# Reshaping a minibinder against a DUF4440 protein

A glutamine projected from a helix in the middle of the binding site, where it met an isoleucine from each helix of a 63-residue minibinder. It belonged to the target, a DUF4440 domain-containing protein from Cytophagales. All structures and binding effects described here were computed, and none was measured.

Target sequence: MNYVFSSLIALLFTTTAFAQQAAASQDPTALGHAFFKALLDEDSKTVESLISSDLEVISFDGQSIDGDLLVQGVSGGAFIIETGDVSDEVTRVYNNDSAVMTGTWKSKGNIQGQAFDNSVTFSVVIAKQAGIWKIVNVQFTPAR

Starting binder: SIAEIEKARSQLIQLFKILKFAIKKAENEEDDEKKEEAIENVIKILELIGQRLERFIELLEAQ

The two are predicted to dock like this:
């Protein structure tokens, strides 16, 4: 009797967790927010799971890093976001397989030993790869 | 192209900077389990540097 009841409860919790994760991954705006949250949390595994293998990040000074450098910079403690606030986000979806999220990111932290406290406008491009939304490009532009 | 070579050089330089921070993180970590994890991250960065050097050489040879 206890085995059947315990197995049923565990199955329900597992199913609910998978459904919530699937719903979040099918929402480009939620994915964009998850990306910035993972940077704030210094969670390199989540960053790696959200990005495409060929991601490029174009910094406000025109320098670019790819996804591997981003993940290793976070895991190695070279990219630290102490505070971060995303605002004014707008997401446009095309053909149900690509999206662009734009907004403002006010953030403070340390990048490779250089402290920063600034605002940027961002463009995050999100596309389906094998049915899964992934971040494929990020660009930052200086703001006030 | 020259632009591709300069981009590859810049990214390799960035990896060496990241390596320096990862080494310092591993040196300063006092918890044995977290220190082992930090050392593993240093090794992963070294492997990535090696792969990027091979790609850089391939770009030069294709010129």
């Amino acid at each position: 009797m206890n085995y059947v009841f315990s197995s049923l409860i565990a199955l329900l919790f597992t199913t609910t967790a998978f459904a919530q994760q699937a719903a979040a991954s099918q929402d480009p705006t939620a994915l964009g927010h998850a990306f910035f949250k993972a940077l704030l949390d210094e969670d390199s595994k989540t960053v790696e799971s959200l990005i495409s293998s060929d991601l490029e990040v174009i910094s406000f000074d025109g320098q670019s890093i790819d996804g591997d450098l981003l993940v290793q910079g976070v895991s190695g403690g070279a990219f630290i976001i102490e505070t971060g606030d995303v605002s004014d986000e707008v997401t446009r979806v095309y053909n149900n397989d690509s999206a662009v999220m734009t907004g403002t990111w006010k953030s403070k932290g340390n990048i490779q030993g250089q402290a920063f406290d600034n605002s940027v406008t961002f463009s995050v491009v999100i596309a389906k790869q094998a049915g899964i939304w992934k971040i494929v490009n990020v660009q930052f532009t200086p703001a006030r | 192209s020259i632009a591709e070579i300069e981009k590859a050089r810049s990214q390799l330089i960035q990896l060496f900077k990241i390596l320096k921070f990862a080494i310092k993180k591993a040196e300063n970590e006092e918890d044995d389990e977290k220190k082992e994890e930090a050392i593993e991250n240093v090794i992963k960065i070294l492997e990535l540097i090696g792969q990027r050097l091979e790609r850089f050489i391939e770009l030069l040879e294709a010129q």

Each mutant carried one replacement in the incumbent, the best design up to that point, and was judged against it.

## 1. Gln11 to Lys

Gln11, on the binder's first helix, rested against the target's Leu69. When lysine was put there, predicted affinity fell, and the starting design remained the incumbent. Lys11 formed salt bridges with the target's Glu56 and Asp66, but the binder's Lys7 lost its bridge to Glu56. The new charge may have competed with its neighbour while giving up nonpolar contact.

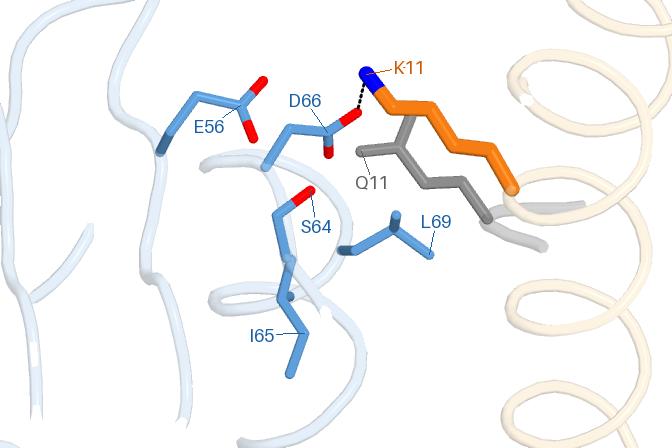
Binder Gln11 (gray) to Lys (orange), with target residues in blue, including Glu56, Asp66 and Leu69. In every panel, a dashed line is a polar contact in that particular model; the text goes by what most predictions agree on, which may be fewer bonds.

## 2. Phe21 to His

Phe21, on the first helix, lay across the target's loop residues Gly77, Ala78, Gln112 and Gly113. With histidine in its place, modelled binding went down, and phenylalanine stayed. His21 reached only Ala78 and Gln112, although the backbone of binder Gln14 gained a hydrogen bond to Gln112. Glycines leave their backbone exposed, and the larger, less polar ring probably covered that surface better.

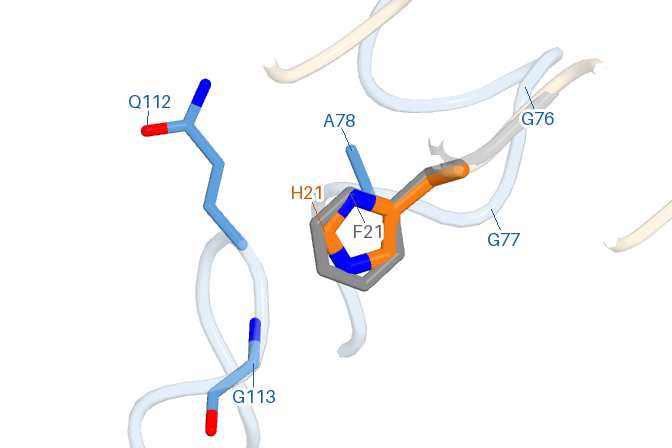
Binder Phe21 to His, with target Gly77, Ala78, Gln112 and Gly113.

## 3. Asn41 to Ser

Asn41, on the second helix, only grazed the target's Gln72 and Ser75. Under the replacement with serine, computed affinity went up, and this mutant became the incumbent. Ser41 formed a hydrogen bond with Ser75, and binder Ile18 gained contact with target Ala78. The shorter side chain seemed to place its polar group where the target could use it.

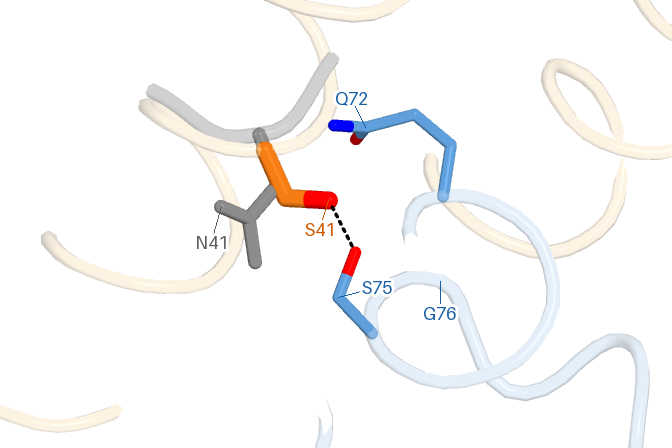
Binder Asn41 to Ser, with target Gln72, Ser75 and Gly76.

## 4. Lys17 to Tyr

Lys17, on the first helix, leaned on the target's Gln112. Predicted affinity after the change to tyrosine was about the same, so the incumbent stood. Tyr17 scarcely reached Gln112, which suggested that the ring added little useful surface and that the lysine's charge had mattered little.

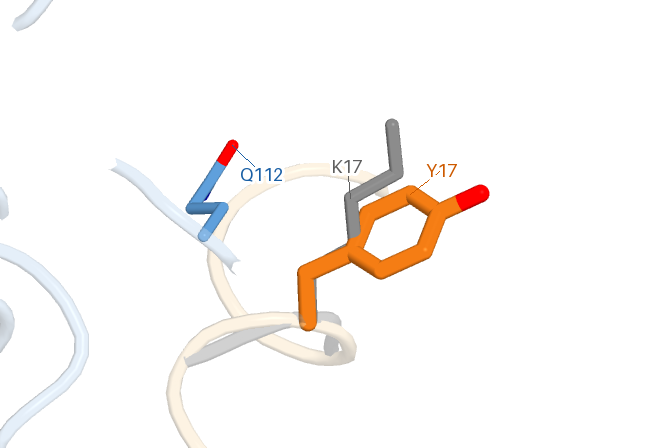
Binder Lys17 to Tyr, beside target Gln112.

## 5. Leu48 to Phe

Leu48, on the second helix, sat against the target's Asp68. The phenylalanine mutant was predicted to lose affinity and was set aside. Phe48 touched target Gln72 as well as Asp68, so wider contact did not mean a better fit. A rigid aromatic ring may have been awkward between these polar side chains.

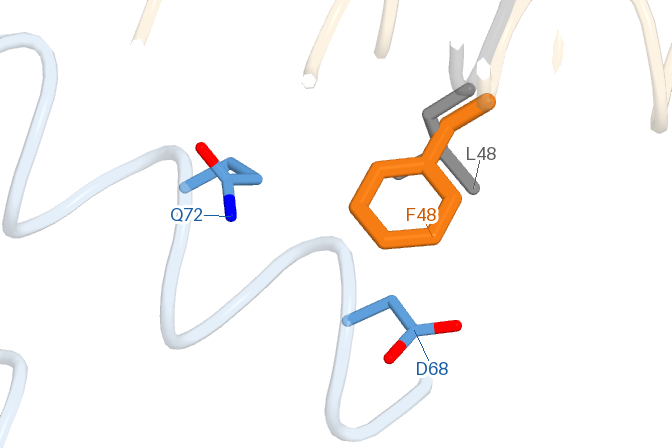
Binder Leu48 to Phe, with target Asp68 and Gln72.

## 6. Gln11 to Leu

The binder's Gln11 still lay against target Leu69. When leucine went in, predicted affinity held, and the replacement was not kept. Leu11 settled on target Ile65 instead. Elsewhere, binder Gln14 gained a hydrogen bond to the backbone of target Ser64, binder Ile18 met target Leu69, and binder Ser41 bonded to target Gln72. These rearrangements apparently brought no net benefit.

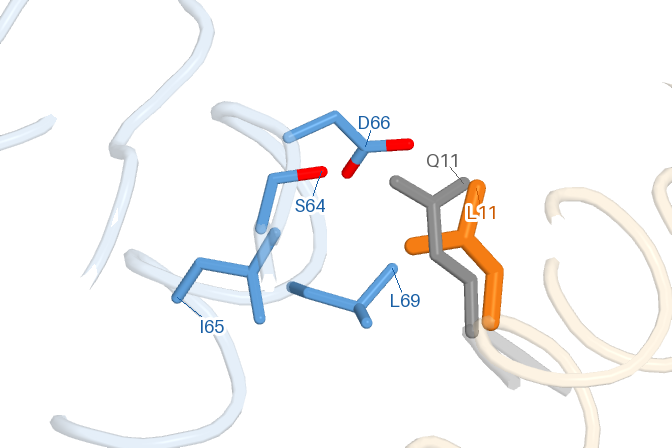
Binder Gln11 to Leu, with target Ser64, Ile65, Asp66 and Leu69.

## 7. Lys17 to Ile

The binder's Lys17 rested on Gln112 in a target loop. With isoleucine there, modelled binding went up, and Ile17 joined Ser41 in the incumbent. Ile17 touched the same glutamine, so the contacts alone did not explain the gain. One possibility was that a compact side chain gave up less freedom on binding than a flexible lysine.

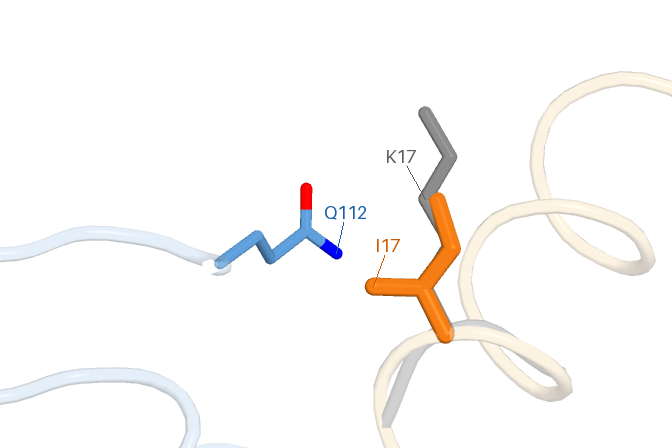
Binder Lys17 to Ile, beside target Gln112.

## 8. Lys44 to Met

Lys44, on the second helix, made only glancing contact with the target's Gln72. Under the change to methionine, computed affinity held steady, and lysine was retained. Met44 was similarly marginal, so this position probably lay too far toward the edge for its charge to matter.

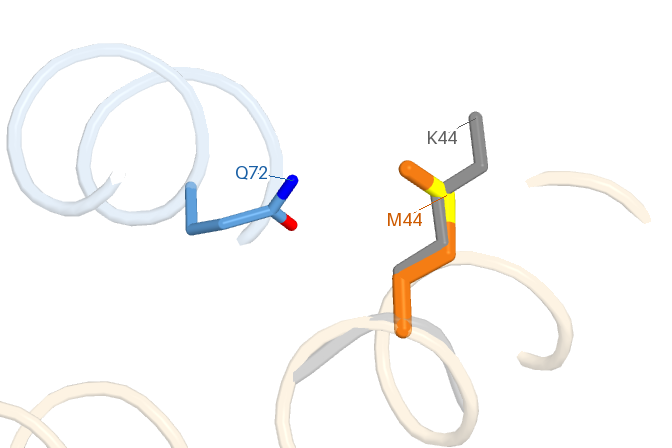
Binder Lys44 to Met, beside target Gln72.

## 9. Gln11 to Ile

Binder Gln11, in contact with target Leu69, was next exchanged for isoleucine. Predicted affinity afterward was essentially unchanged, and glutamine stayed. Ile11 preserved the contact with Leu69. Taken with the leucine and lysine mutants, this suggested that the position tolerated uncharged side chains of similar size but gained nothing from extra hydrophobicity.

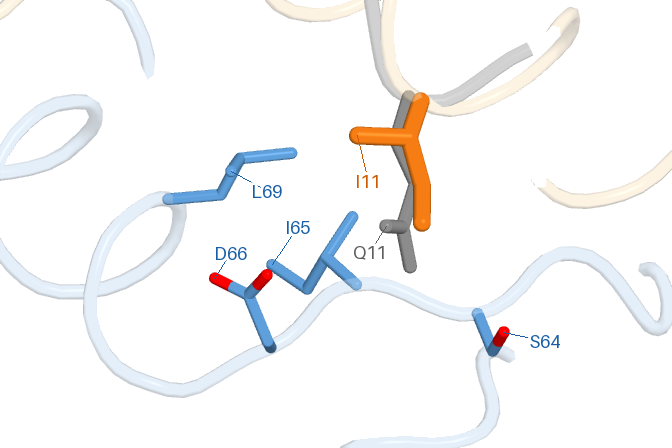
Binder Gln11 to Ile, with target Ser64, Ile65, Asp66 and Leu69.

## 10. Ile45 to Thr

Ile45, on the second helix, pressed against the target's Gln72. The threonine mutant was predicted to gain affinity and became the incumbent, carrying Ile17 and Ser41 with it. Thr45 formed a hydrogen bond with Gln72, while binder Ile18 lost contact with target Ala78. Threonine branches like isoleucine but carries a hydroxyl, which likely made it a better partner for the glutamine's amide.

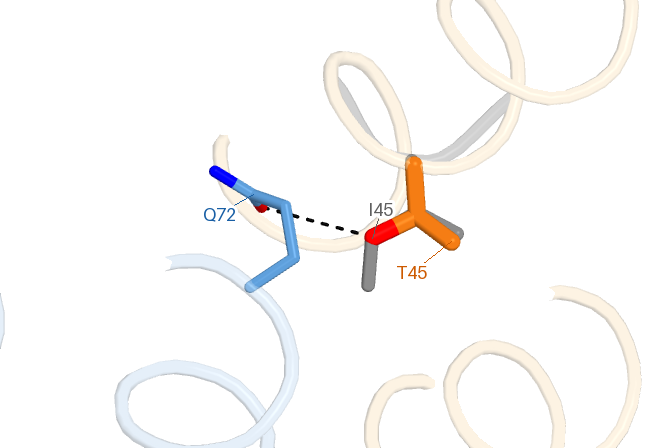
Binder Ile45 to Thr, beside target Gln72.

## 11. Ile17 to Tyr

The incumbent's Ile17 lay against target Gln112. When tyrosine took its place, predicted affinity held, and isoleucine was kept. Tyr17 also rested on Gln112, and hydrogen bonds appeared from binder Gln11 to target Asp66 and from binder Gln14 to the backbone of target Ser64. Tyrosine had now matched both lysine and isoleucine, in different backgrounds, which cautioned against any simple rule for this position.

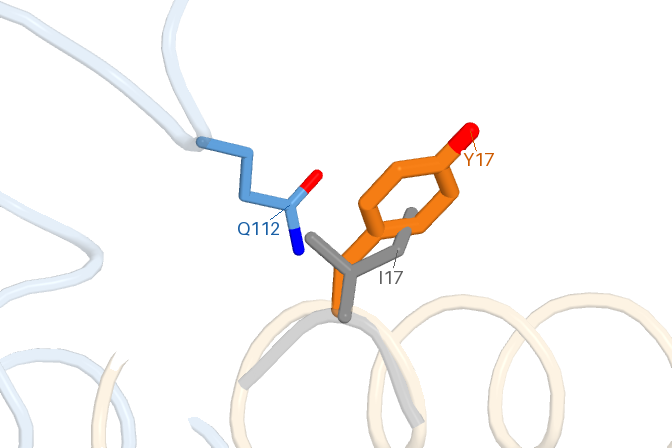
Binder Ile17 to Tyr, beside target Gln112.

## 12. Ser10 to Glu

Ser10, on the first helix, made a hydrogen bond with Gln63 on a target strand. With glutamate there, modelled binding stayed put, as did the incumbent. Glu10 only brushed Gln63, and binder Phe21 lost touch with target Gly113. The serine's bond was probably worth little, as is common where water can substitute for a partner.

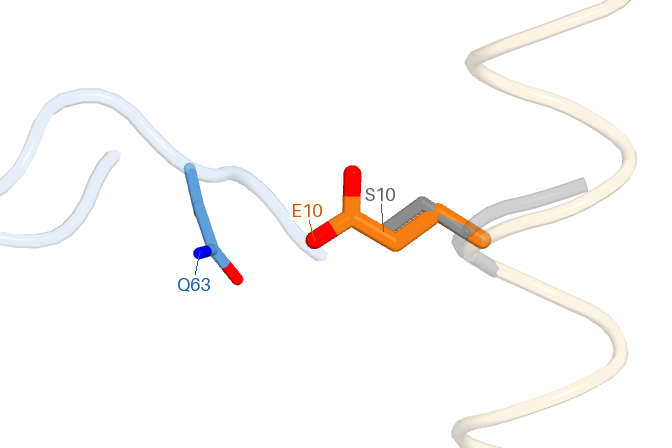
Binder Ser10 to Glu, beside target Gln63.

## 13. Arg52 to Lys

Arg52, on the second helix, formed salt bridges with the target's Asp66 and Asp68. Under the replacement with lysine, computed affinity held steady, and arginine remained. Lys52 paired only with Asp66, while binder Leu48 picked up contact with target Leu69. Either positive side chain appeared adequate for this acidic patch.

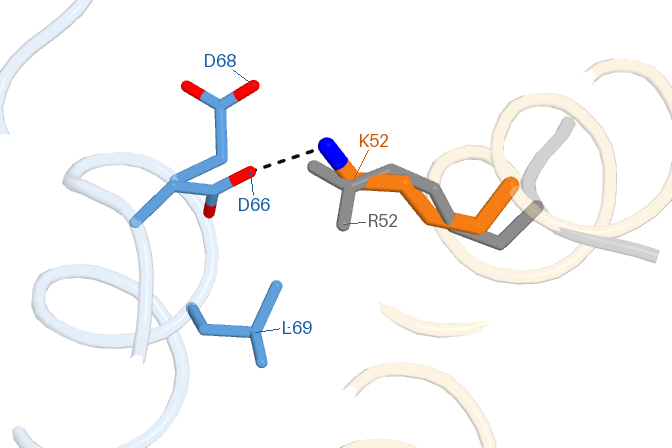
Binder Arg52 to Lys, with target Asp66, Asp68 and Leu69.

## 14. Lys25 to Leu

Lys25, on the first helix, gave a hydrogen bond to the backbone of target Ser75 and lay against Gly76. Predicted affinity after the change to leucine was sharply reduced, and the mutant was discarded. Leu25 kept the Gly76 contact but could not make the bond. Backbone carbonyls at the end of a helix welcome a positively charged donor, which plausibly explained the size of the loss.

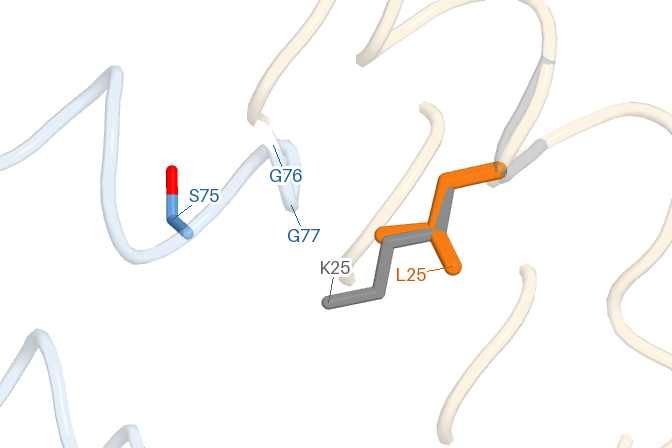
Binder Lys25 to Leu, with target Ser75, Gly76 and Gly77.

## 15. Thr45 to Lys

The binder's Thr45 was hydrogen-bonded to target Gln72. The lysine mutant was predicted to lose affinity, so threonine stayed. Lys45 lay along Gln72 and bonded to its side chain, its backbone and target Ser75. However, binder Ser41 lost its bonds to Gln72 and Ser75, and binder Lys25 slipped off target Gly76. The long lysine seemingly took over partners that a shorter neighbour had served better.

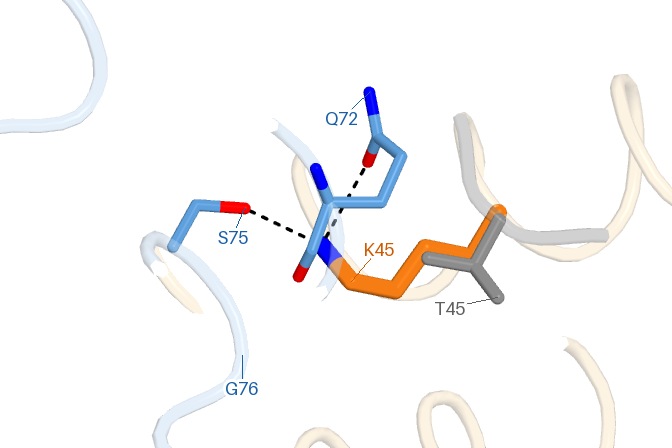
Binder Thr45 to Lys, with target Gln72, Ser75 and Gly76.

## 16. Ser41 to Tyr

In the incumbent, Ser41 made hydrogen bonds with the target's Gln72 and Ser75. When tyrosine was put there, predicted affinity fell steeply, and serine was retained. Tyr41 merely leaned on Ser75, although binder Gln14 gained a bond to the backbone of target Ser64. Tyrosine also has a hydroxyl, but its bulky ring probably carried that group beyond the serine's partners.

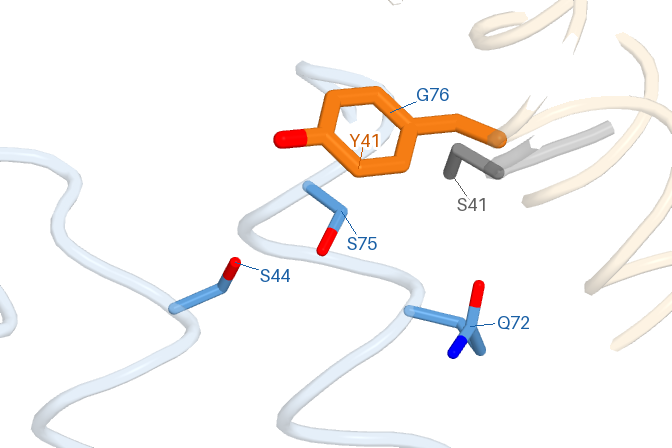
Binder Ser41 to Tyr, with target Ser44, Gln72, Ser75 and Gly76.

## The final design and the target's preferences

The best design combined Lys17 to Ile, Asn41 to Ser and Ile45 to Thr. It was predicted to bind far better than the starting design, and its interface was modelled with confidence.

Final binder: SIAEIEKARSQLIQLFIILKFAIKKAENEEDDEKKEEAIESVIKTLELIGQRLERFIELLEAQ

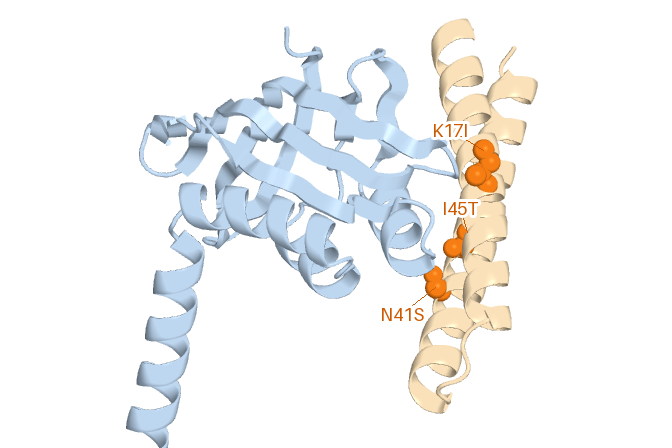
The final complex, with the target in pale blue, the binder in pale orange and the side chains that differ from the start as orange spheres.

The predictions favored a nonpolar stripe along the binder's first helix. Phe21 covered the target's glycine-containing loops and was preferred to histidine. Ile17 met target Gln112, though tyrosine later did about as well. Leu15 lay on target Leu69, Ile18 on Leu69, Gln72, Gly73 and Phe79, and the backbone of binder Ala22 bonded to that of target Gly76, but these binder positions were never varied.

Around the target's Gln72 and Ser75, the predictions favored well-placed hydrogen bonds, from small hydroxyl side chains at binder positions 41 and 45 and from lysine at 25. Toward the other end of the site they were more permissive, accepting serine or glutamate at 10, glutamine, leucine or isoleucine at 11, and arginine or lysine at 52.

Above all, they argued against losing the hydrogen bond donor at 25 or placing a bulky ring at 41. They also disfavored phenylalanine at 48, and lysines at 11 or 45, whose new bonds came at the expense of those made by the binder's own Lys7 and Ser41.